# A minibinder for the anti-sigma F factor antagonist

Our target was the anti-sigma F factor antagonist from Clostridia.

Target sequence: MAYGEKYLPVNLFGGVFILQVFFSQEGPVLIARIKGEVDLSTAERLRQELEASLDHARAHLLYLDLEGVSFMDSSGLGVILGRYRRLSQKGGKVVICRPQPQVRRLLDLSGLSKIIDIVGEEPEEYLQKGGRG

Starting binder: MFEDALDYLLDLFKENSDNKKKANEILRKLGDVIEKEFKKEDPEKVKEETLKRIEKKIKDPQLASILKLFVKDLYEDIKREKQ

The two are predicted to dock like this:
């Protein structure tokens, strides 16, 4: 909450929030808490929000808290990989926090876990354990 | 050069995850090579040719999928920067 709350446009089709993203910043680390489903209909909006918040915060360390993500497909993997690529070019890092079992399986099966750190802690808890790097 | 980087990534992905730092370095270098090609030629053509090379070279479907997403993300970034 320190950075401020962000919300994504509501899909008025049925009046249900499909995807919400909440940002906070802890020093050089931008924390993004994602709620909902990440698929073809939401992935581009997620990408745009992550891009804008990283630029605004001038942050090169991104912690993605996926505890609230109930579903993810290859489009979500693409968003994560794209942010990894961009941050790595700047000497930065992406850490994935608290993926639900089904999302963790996708990350493992895709091989993304071979290039991006996945941890079980809350972002702030991981950061306090010296997880910045 | 491109084909050699793909071979290297393929070998690393068949190994365990303790080579994360090396895989990341190679992906960064691969991205640099592809980005230079995007700037030299029609980005749409480079994207299509690069995707075809990945399909032909990389038989591991998971690695192929990640690499194709990687190339598409690079293409979209280049398109946005050129606008």
């Amino acid at each position: 909450m320190a950075y401020g709350e962000k919300y994504l446009p509501v899909n008025l089709f049925g009046g249900v929030f499909i995807l919400q993203v909440f940002f906070s910043q802890e020093g050089p680390v931008l924390i993004a808490r994602i709620k909902g489903e990440v698929d073809l209909s939401t992935a581009e909006r997620l990408r745009q929000e992550l891009e804008a918040s990283l630029d605004h915060a001038r942050a090169h360390l991104l912690y993605l808290d996926l505890e609230g993500v109930s579903f993810m497909d290859s489009s979500g993997l693409g968003v994560i990989l794209g942010r990894y690529r961009r941050l790595s070019q700047k000497g930065g890092k992406v850490v994935i926090c608290r993926p639900q079992p089904q999302v963790r399986r996708l990350l493992d099966l895709s091989g993304l876990s071979k290039i991006i750190d996945i941890v079980g802690e809350e972002p702030e808890e991981y950061l306090q354990k010296g997880g910045r790097g | 050069m491109f084909e050699d980087a793909l071979d290297y990534l393929l070998d690393l992905f068949k190994e365990n995850s303790d080579n994360k730092k090396k895989a990341n370095e190679i992906l960064r270098k691969l991205g640099d090579v592809i980005e230079k090609e995007f700037k030299k030629e029609d980005p749409e053509k480079v994207k299509e040719e690069t995707l075809k090379r990945i399909e032909k070279k990389i038989k591991d479907p998971q690695l192929a999928s990640i690499l194709k997403l990687f190339v598409k993300d690079l293409y979209e970034d280049i398109k946005r920067e050129k606008q």

Every structure and binding effect here was computed, and would take experiments to confirm.

## Around target Arg85 and Gln89

We began with Glu35Asp, in binder helix 2, where the glutamate only grazed target Gln89. Predicted affinity held level, and the starting design remained the current lead. The shorter aspartate found no lasting partner, but there was probably little to lose.

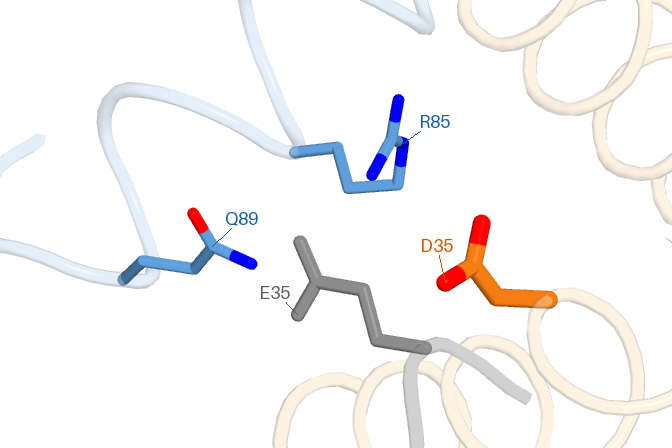
Glu35Asp near target Arg85 and Gln89, with the old side chain gray, the new one orange and target residues blue. Throughout, dashed lines are the polar contacts of just the one model drawn; the text counts only contacts that most of the models share.

Asp77Tyr, in helix 4, replaced an aspartate that formed a salt bridge with target Arg85. Predicted affinity fell. The mutant could not be placed reliably on the target, perhaps because a neutral ring could not replace that charge pair.

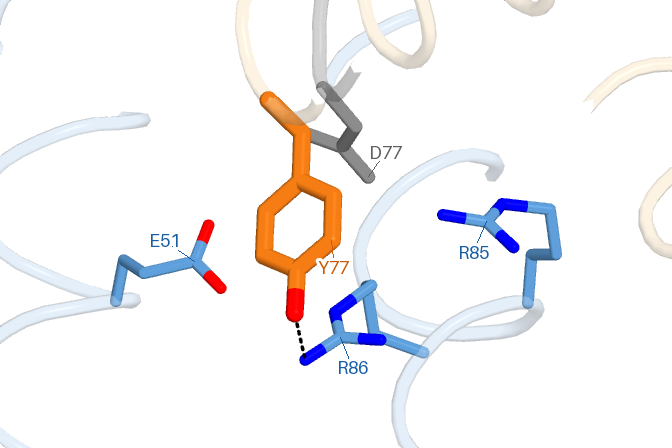
Asp77Tyr with target Glu51, Arg85 and Arg86.

One turn away, Leu74Tyr changed a leucine resting against target Arg85. The predicted effect was neutral, so we kept the leucine. Tyrosine still met Arg85 and hydrogen-bonded to target Gln89, though packing lost elsewhere may have offset that gain.

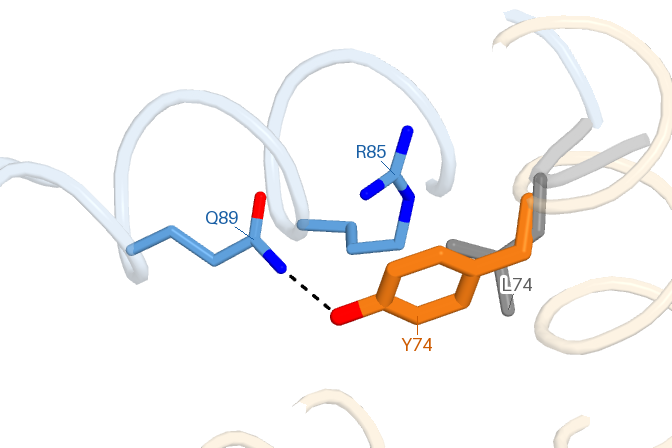
Leu74Tyr beside target Arg85 and Gln89.

## Target Tyr84 and the stretch around Ile115

Leu27Glu altered a helix 2 leucine that lay against target Tyr84 and Ile115. The calculation strongly disfavored it. No dependable binding arrangement emerged, and a likely reason was the cost of burying a charge against those largely nonpolar side chains.

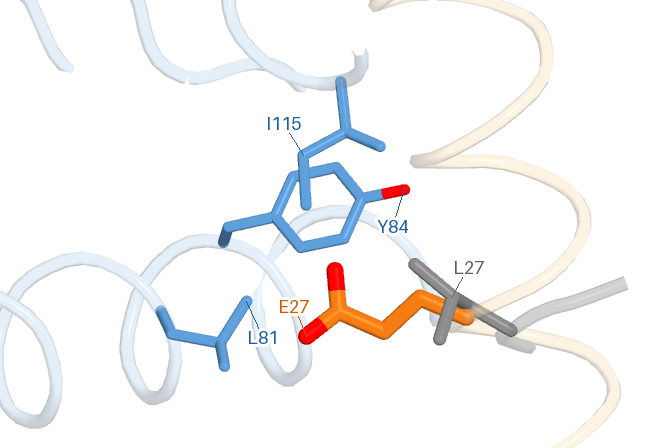
Leu27Glu, overlaid on the earlier design's pose, with target Leu81, Tyr84 and Ile115.

Lys20Phe/Gln62Phe changed two binder sites. The lysine had lain along target residues 114 to 116, hydrogen-bonding to the Ser113 backbone and pairing with Asp117, while the glutamine touched target Leu109 and Ser110. Predicted affinity fell sharply. The mutant's placement was uncertain. Phenylalanine could supply neither of lysine's polar interactions, but we could not assign the loss to either substitution alone.

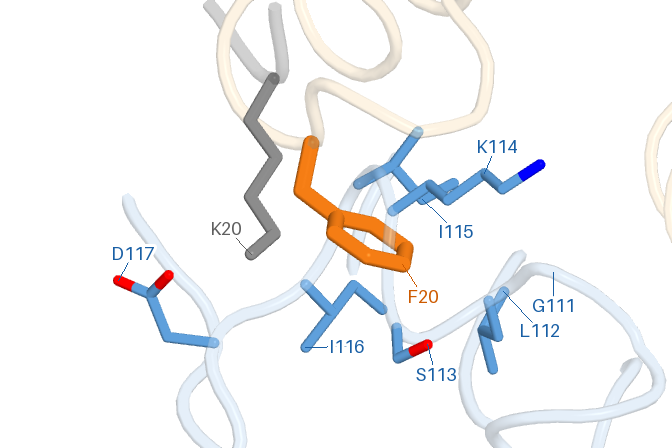
Lys20Phe, overlaid on the earlier design's pose, with target residues Gly111 through Asp117.

## Helix 4 opposite target Arg85

Leu74Ile reshaped the leucine lying against target Arg85. The predicted effect was positive, and this mutant became the current lead. Isoleucine kept that contact, while binder Gln62 gained a hydrogen bond to the backbone of target Asp108. Other contacts disappeared, so the reason was unclear.

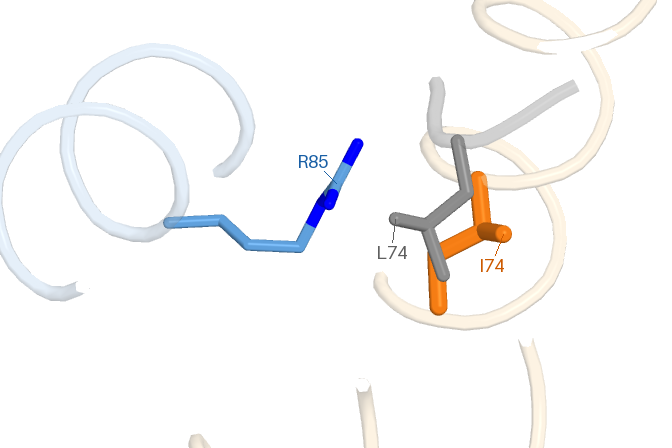
Leu74Ile beside target Arg85.

Next door, Asp73Thr removed an aspartate salt-bridged to target Arg85. Predicted affinity rose greatly, and we carried the threonine forward. It only brushed target Gly78, Leu81 and Gly82, but binder Asn24 and Arg28 gained backbone-mediated hydrogen bonds with target Ile115 and Arg85, respectively. Why might giving up a salt bridge help? Possibly a small neutral residue suited that nonpolar surface and let helix 2 settle differently.

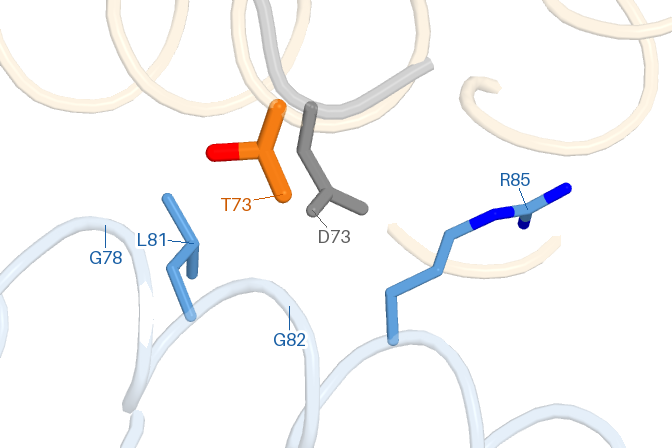
Asp73Thr with target Gly78, Leu81, Gly82 and Arg85.

## From target Asp108 to Ile115

Phe13Met, in helix 1, replaced a ring that leaned on target Lys114. The calculation favored it, and it joined the current lead. Methionine made no persistent target contact, while binder Ile66 gained a backbone-to-backbone hydrogen bond with target Ser110. The benefit may therefore have been indirect.

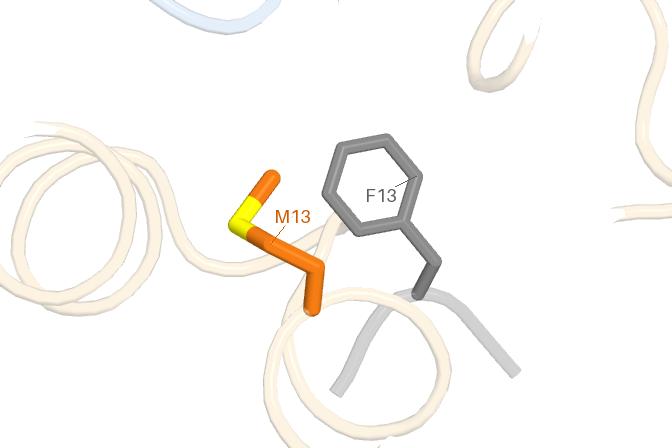
Phe13Met, with the old binder overlaid on the new pose and no target residue near enough to draw.

With Leu27Pro we returned to the leucine against target Tyr84 and Ile115. The predicted effect was strongly negative. Proline still touched both, but binder Lys20 lost packing and Asn24 traded its hydrogen bond to target Tyr84 for one involving the backbone. Lacking an amide hydrogen, proline probably distorted helix 2.

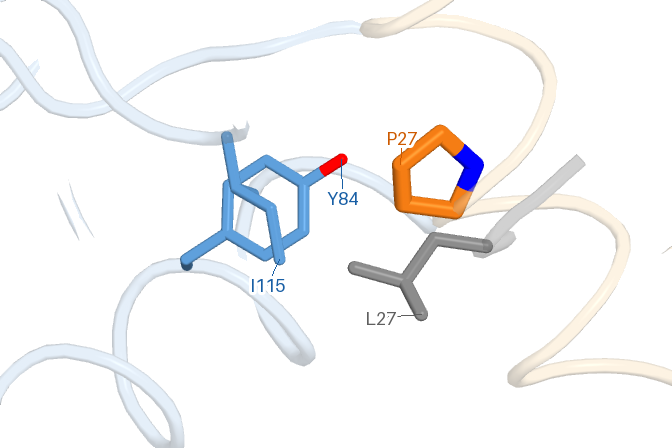
Leu27Pro with target Tyr84 and Ile115.

Gln62Glu put a charge where glutamine had hydrogen-bonded to the backbone of target Asp108. Predicted affinity hardly moved, and glutamine stayed. Glutamate only skimmed target residues 108 to 111 and Lys114, suggesting that this hydrogen bond was dispensable.

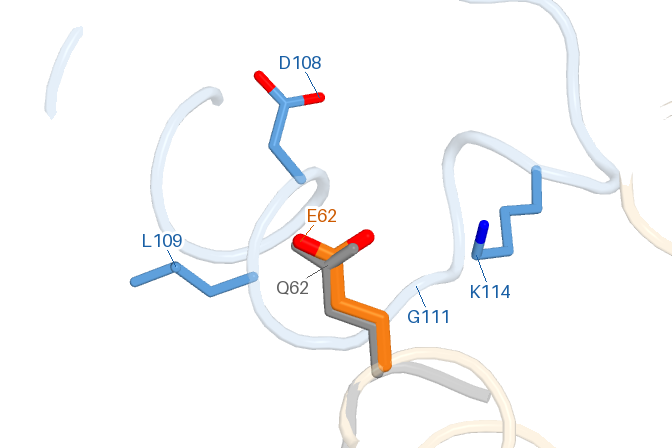
Gln62Glu with target Asp108, Leu109, Gly111 and Lys114.

## Along the target helix carrying Leu81

In Asn24Ser/Thr73Asn, the original asparagine had packed against target Tyr84 and hydrogen-bonded to both it and the Ile115 backbone, while the threonine by now rested on target Leu81. The pair was heavily disfavored by the calculation. Serine kept only the hydrogen bond to Tyr84, and the new Asn73 bonded to the backbone of target Gly78. Shorter reach at one site or lost nonpolar contact at the other could have been responsible.

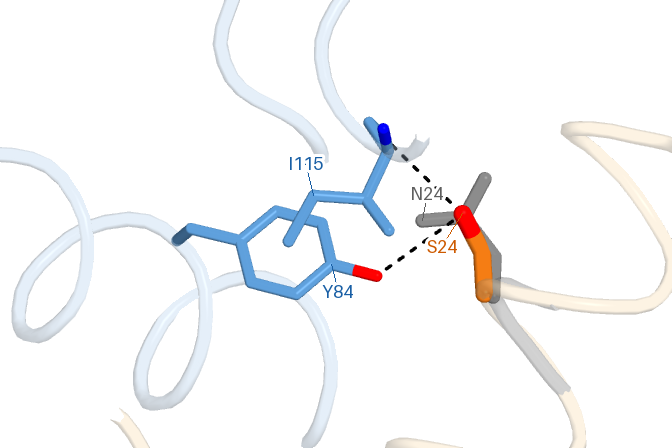
Asn24Ser with target Tyr84 and Ile115.

Gln62Asn/Ile74Tyr changed the glutamine bonded to target Asp108 and an isoleucine now only just reaching target Arg85. Predicted affinity fell steeply. Asparagine lost the hydrogen bond, while tyrosine lay against Arg85 and bonded to it. Losing that bond and placing tyrosine here had each been tolerated earlier, so the contacts offered no simple explanation.

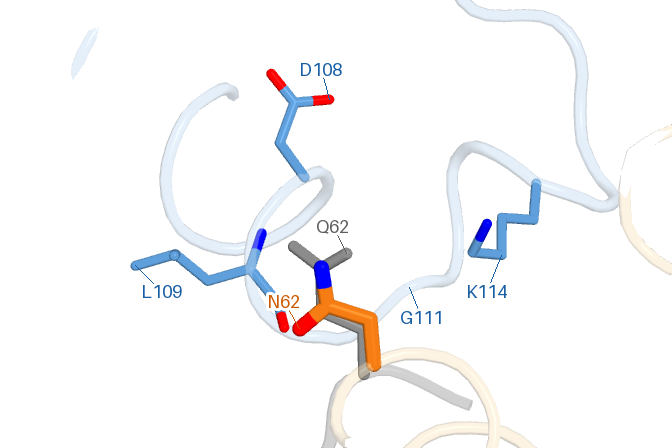
Gln62Asn with target Asp108, Leu109, Gly111 and Lys114.

Leu69Ala trimmed a helix 4 leucine that covered target Leu77 and Leu81. We saw a large negative predicted effect. Alanine merely grazed target Ser74, Ser75 and Gly78, and binder Lys20, Asn24 and Gln62 lost hydrogen bonds to the target backbone. Removing this hydrophobic support apparently shifted the whole binder.

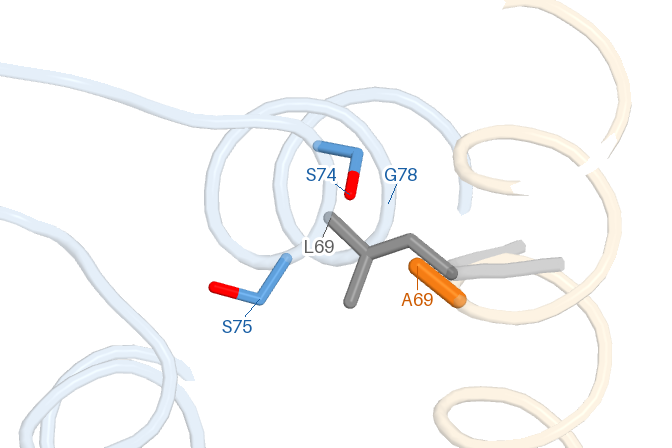
Leu69Ala, with the old binder overlaid on the new pose, near target Ser74, Ser75 and Gly78.

## The surface spanning target Leu81, Arg85 and Ile115

Ala23Leu/Ile66Val changed an alanine with no lasting target contact and an isoleucine that touched target Leu81, Gly111 and Leu112, its backbone bonded to Ser110. Predicted affinity rose, and both substitutions entered the current lead. Leucine reached target Lys114 and Ile115, while valine kept the isoleucine's contacts and added Ile115. Together they may have fitted this nonpolar patch more closely, though neither was tested alone.

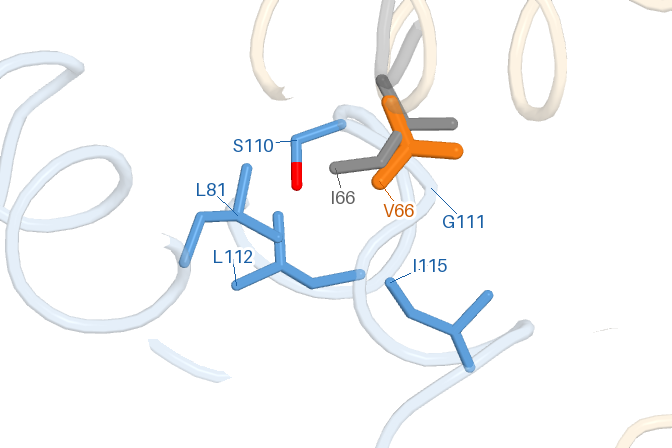
Ile66Val with target Leu81, Ser110, Gly111, Leu112 and Ile115.

Ile74Leu restored the starting residue where isoleucine lightly touched target Arg85. The calculation was indifferent, so isoleucine stayed. Leucine met Arg85 more fully, but binder Leu69 lost contact with target Leu81. Isoleucine's earlier advantage seemed to depend on the surrounding sequence.

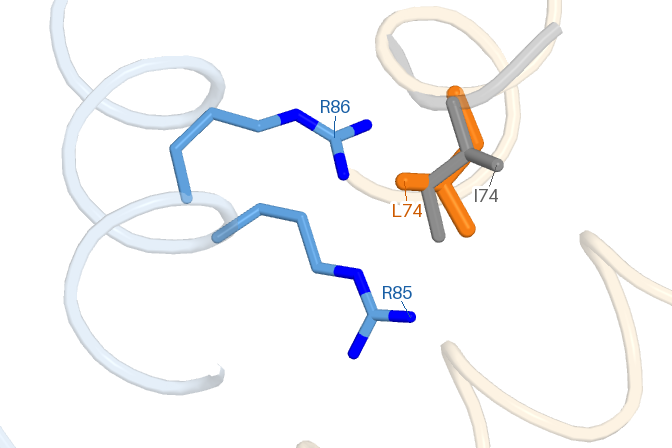
Ile74Leu beside target Arg85 and Arg86.

Asn24Asp/Val66Ala changed the asparagine linking target Tyr84 to the Ile115 backbone and the valine nestled among target Leu81, Gly111, Leu112 and Ile115. The predicted effect was negative. Aspartate held on to Tyr84 but lost the backbone bond, plausibly because it lacked a side-chain donor. Alanine retained only Gly111 and the backbone bond to target Ser110. Either loss could have mattered.

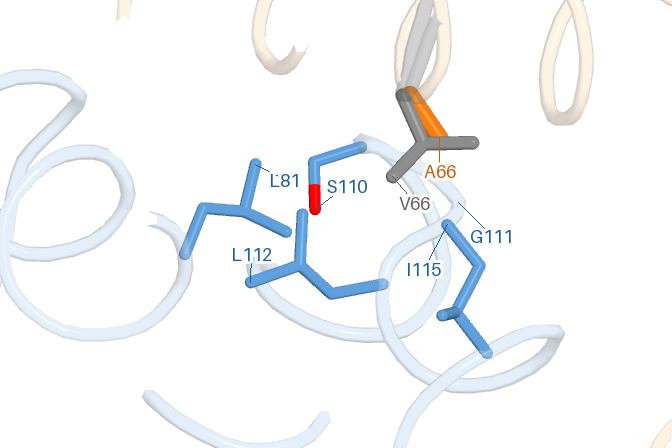
Val66Ala with target Leu81, Ser110, Gly111, Leu112 and Ile115.

## The whole interface

The best design carried Phe13Met/Ala23Leu/Ile66Val/Asp73Thr/Leu74Ile, and the calculation strongly favored it over the start.

Final binder: MFEDALDYLLDLMKENSDNKKKLNEILRKLGDVIEKEFKKEDPEKVKEETLKRIEKKIKDPQLASVLKLFVKTIYEDIKREKQ

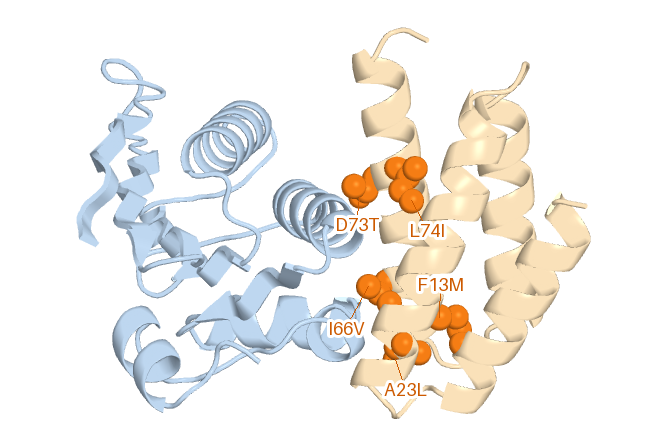
The final complex, with the target pale blue, the binder pale orange and side chains that differ from the start as orange spheres.

So what did this target want? The predictions favored a hydrophobic center, with binder Leu27 against target Tyr84 and Ile115, binder Leu69 over target Leu77 and Leu81, and the binder's Leu23 and Val66 together around target Ile115. Beside it, the favored designs kept Lys20 and Asn24 as hydrogen-bond donors to the target backbone, although both were changed only in double mutants.

The calculation also preferred small, neutral threonine to aspartate at binder position 73, and methionine to phenylalanine at 13, while either isoleucine or leucine eventually served at 74. Target Arg85 ended with acidic partners in binder Asp32 and Glu35. What the predictions told us to avoid was an acid or proline at binder position 27, alanine at 69 and, at least in the starting design, tyrosine in place of the acid at 77.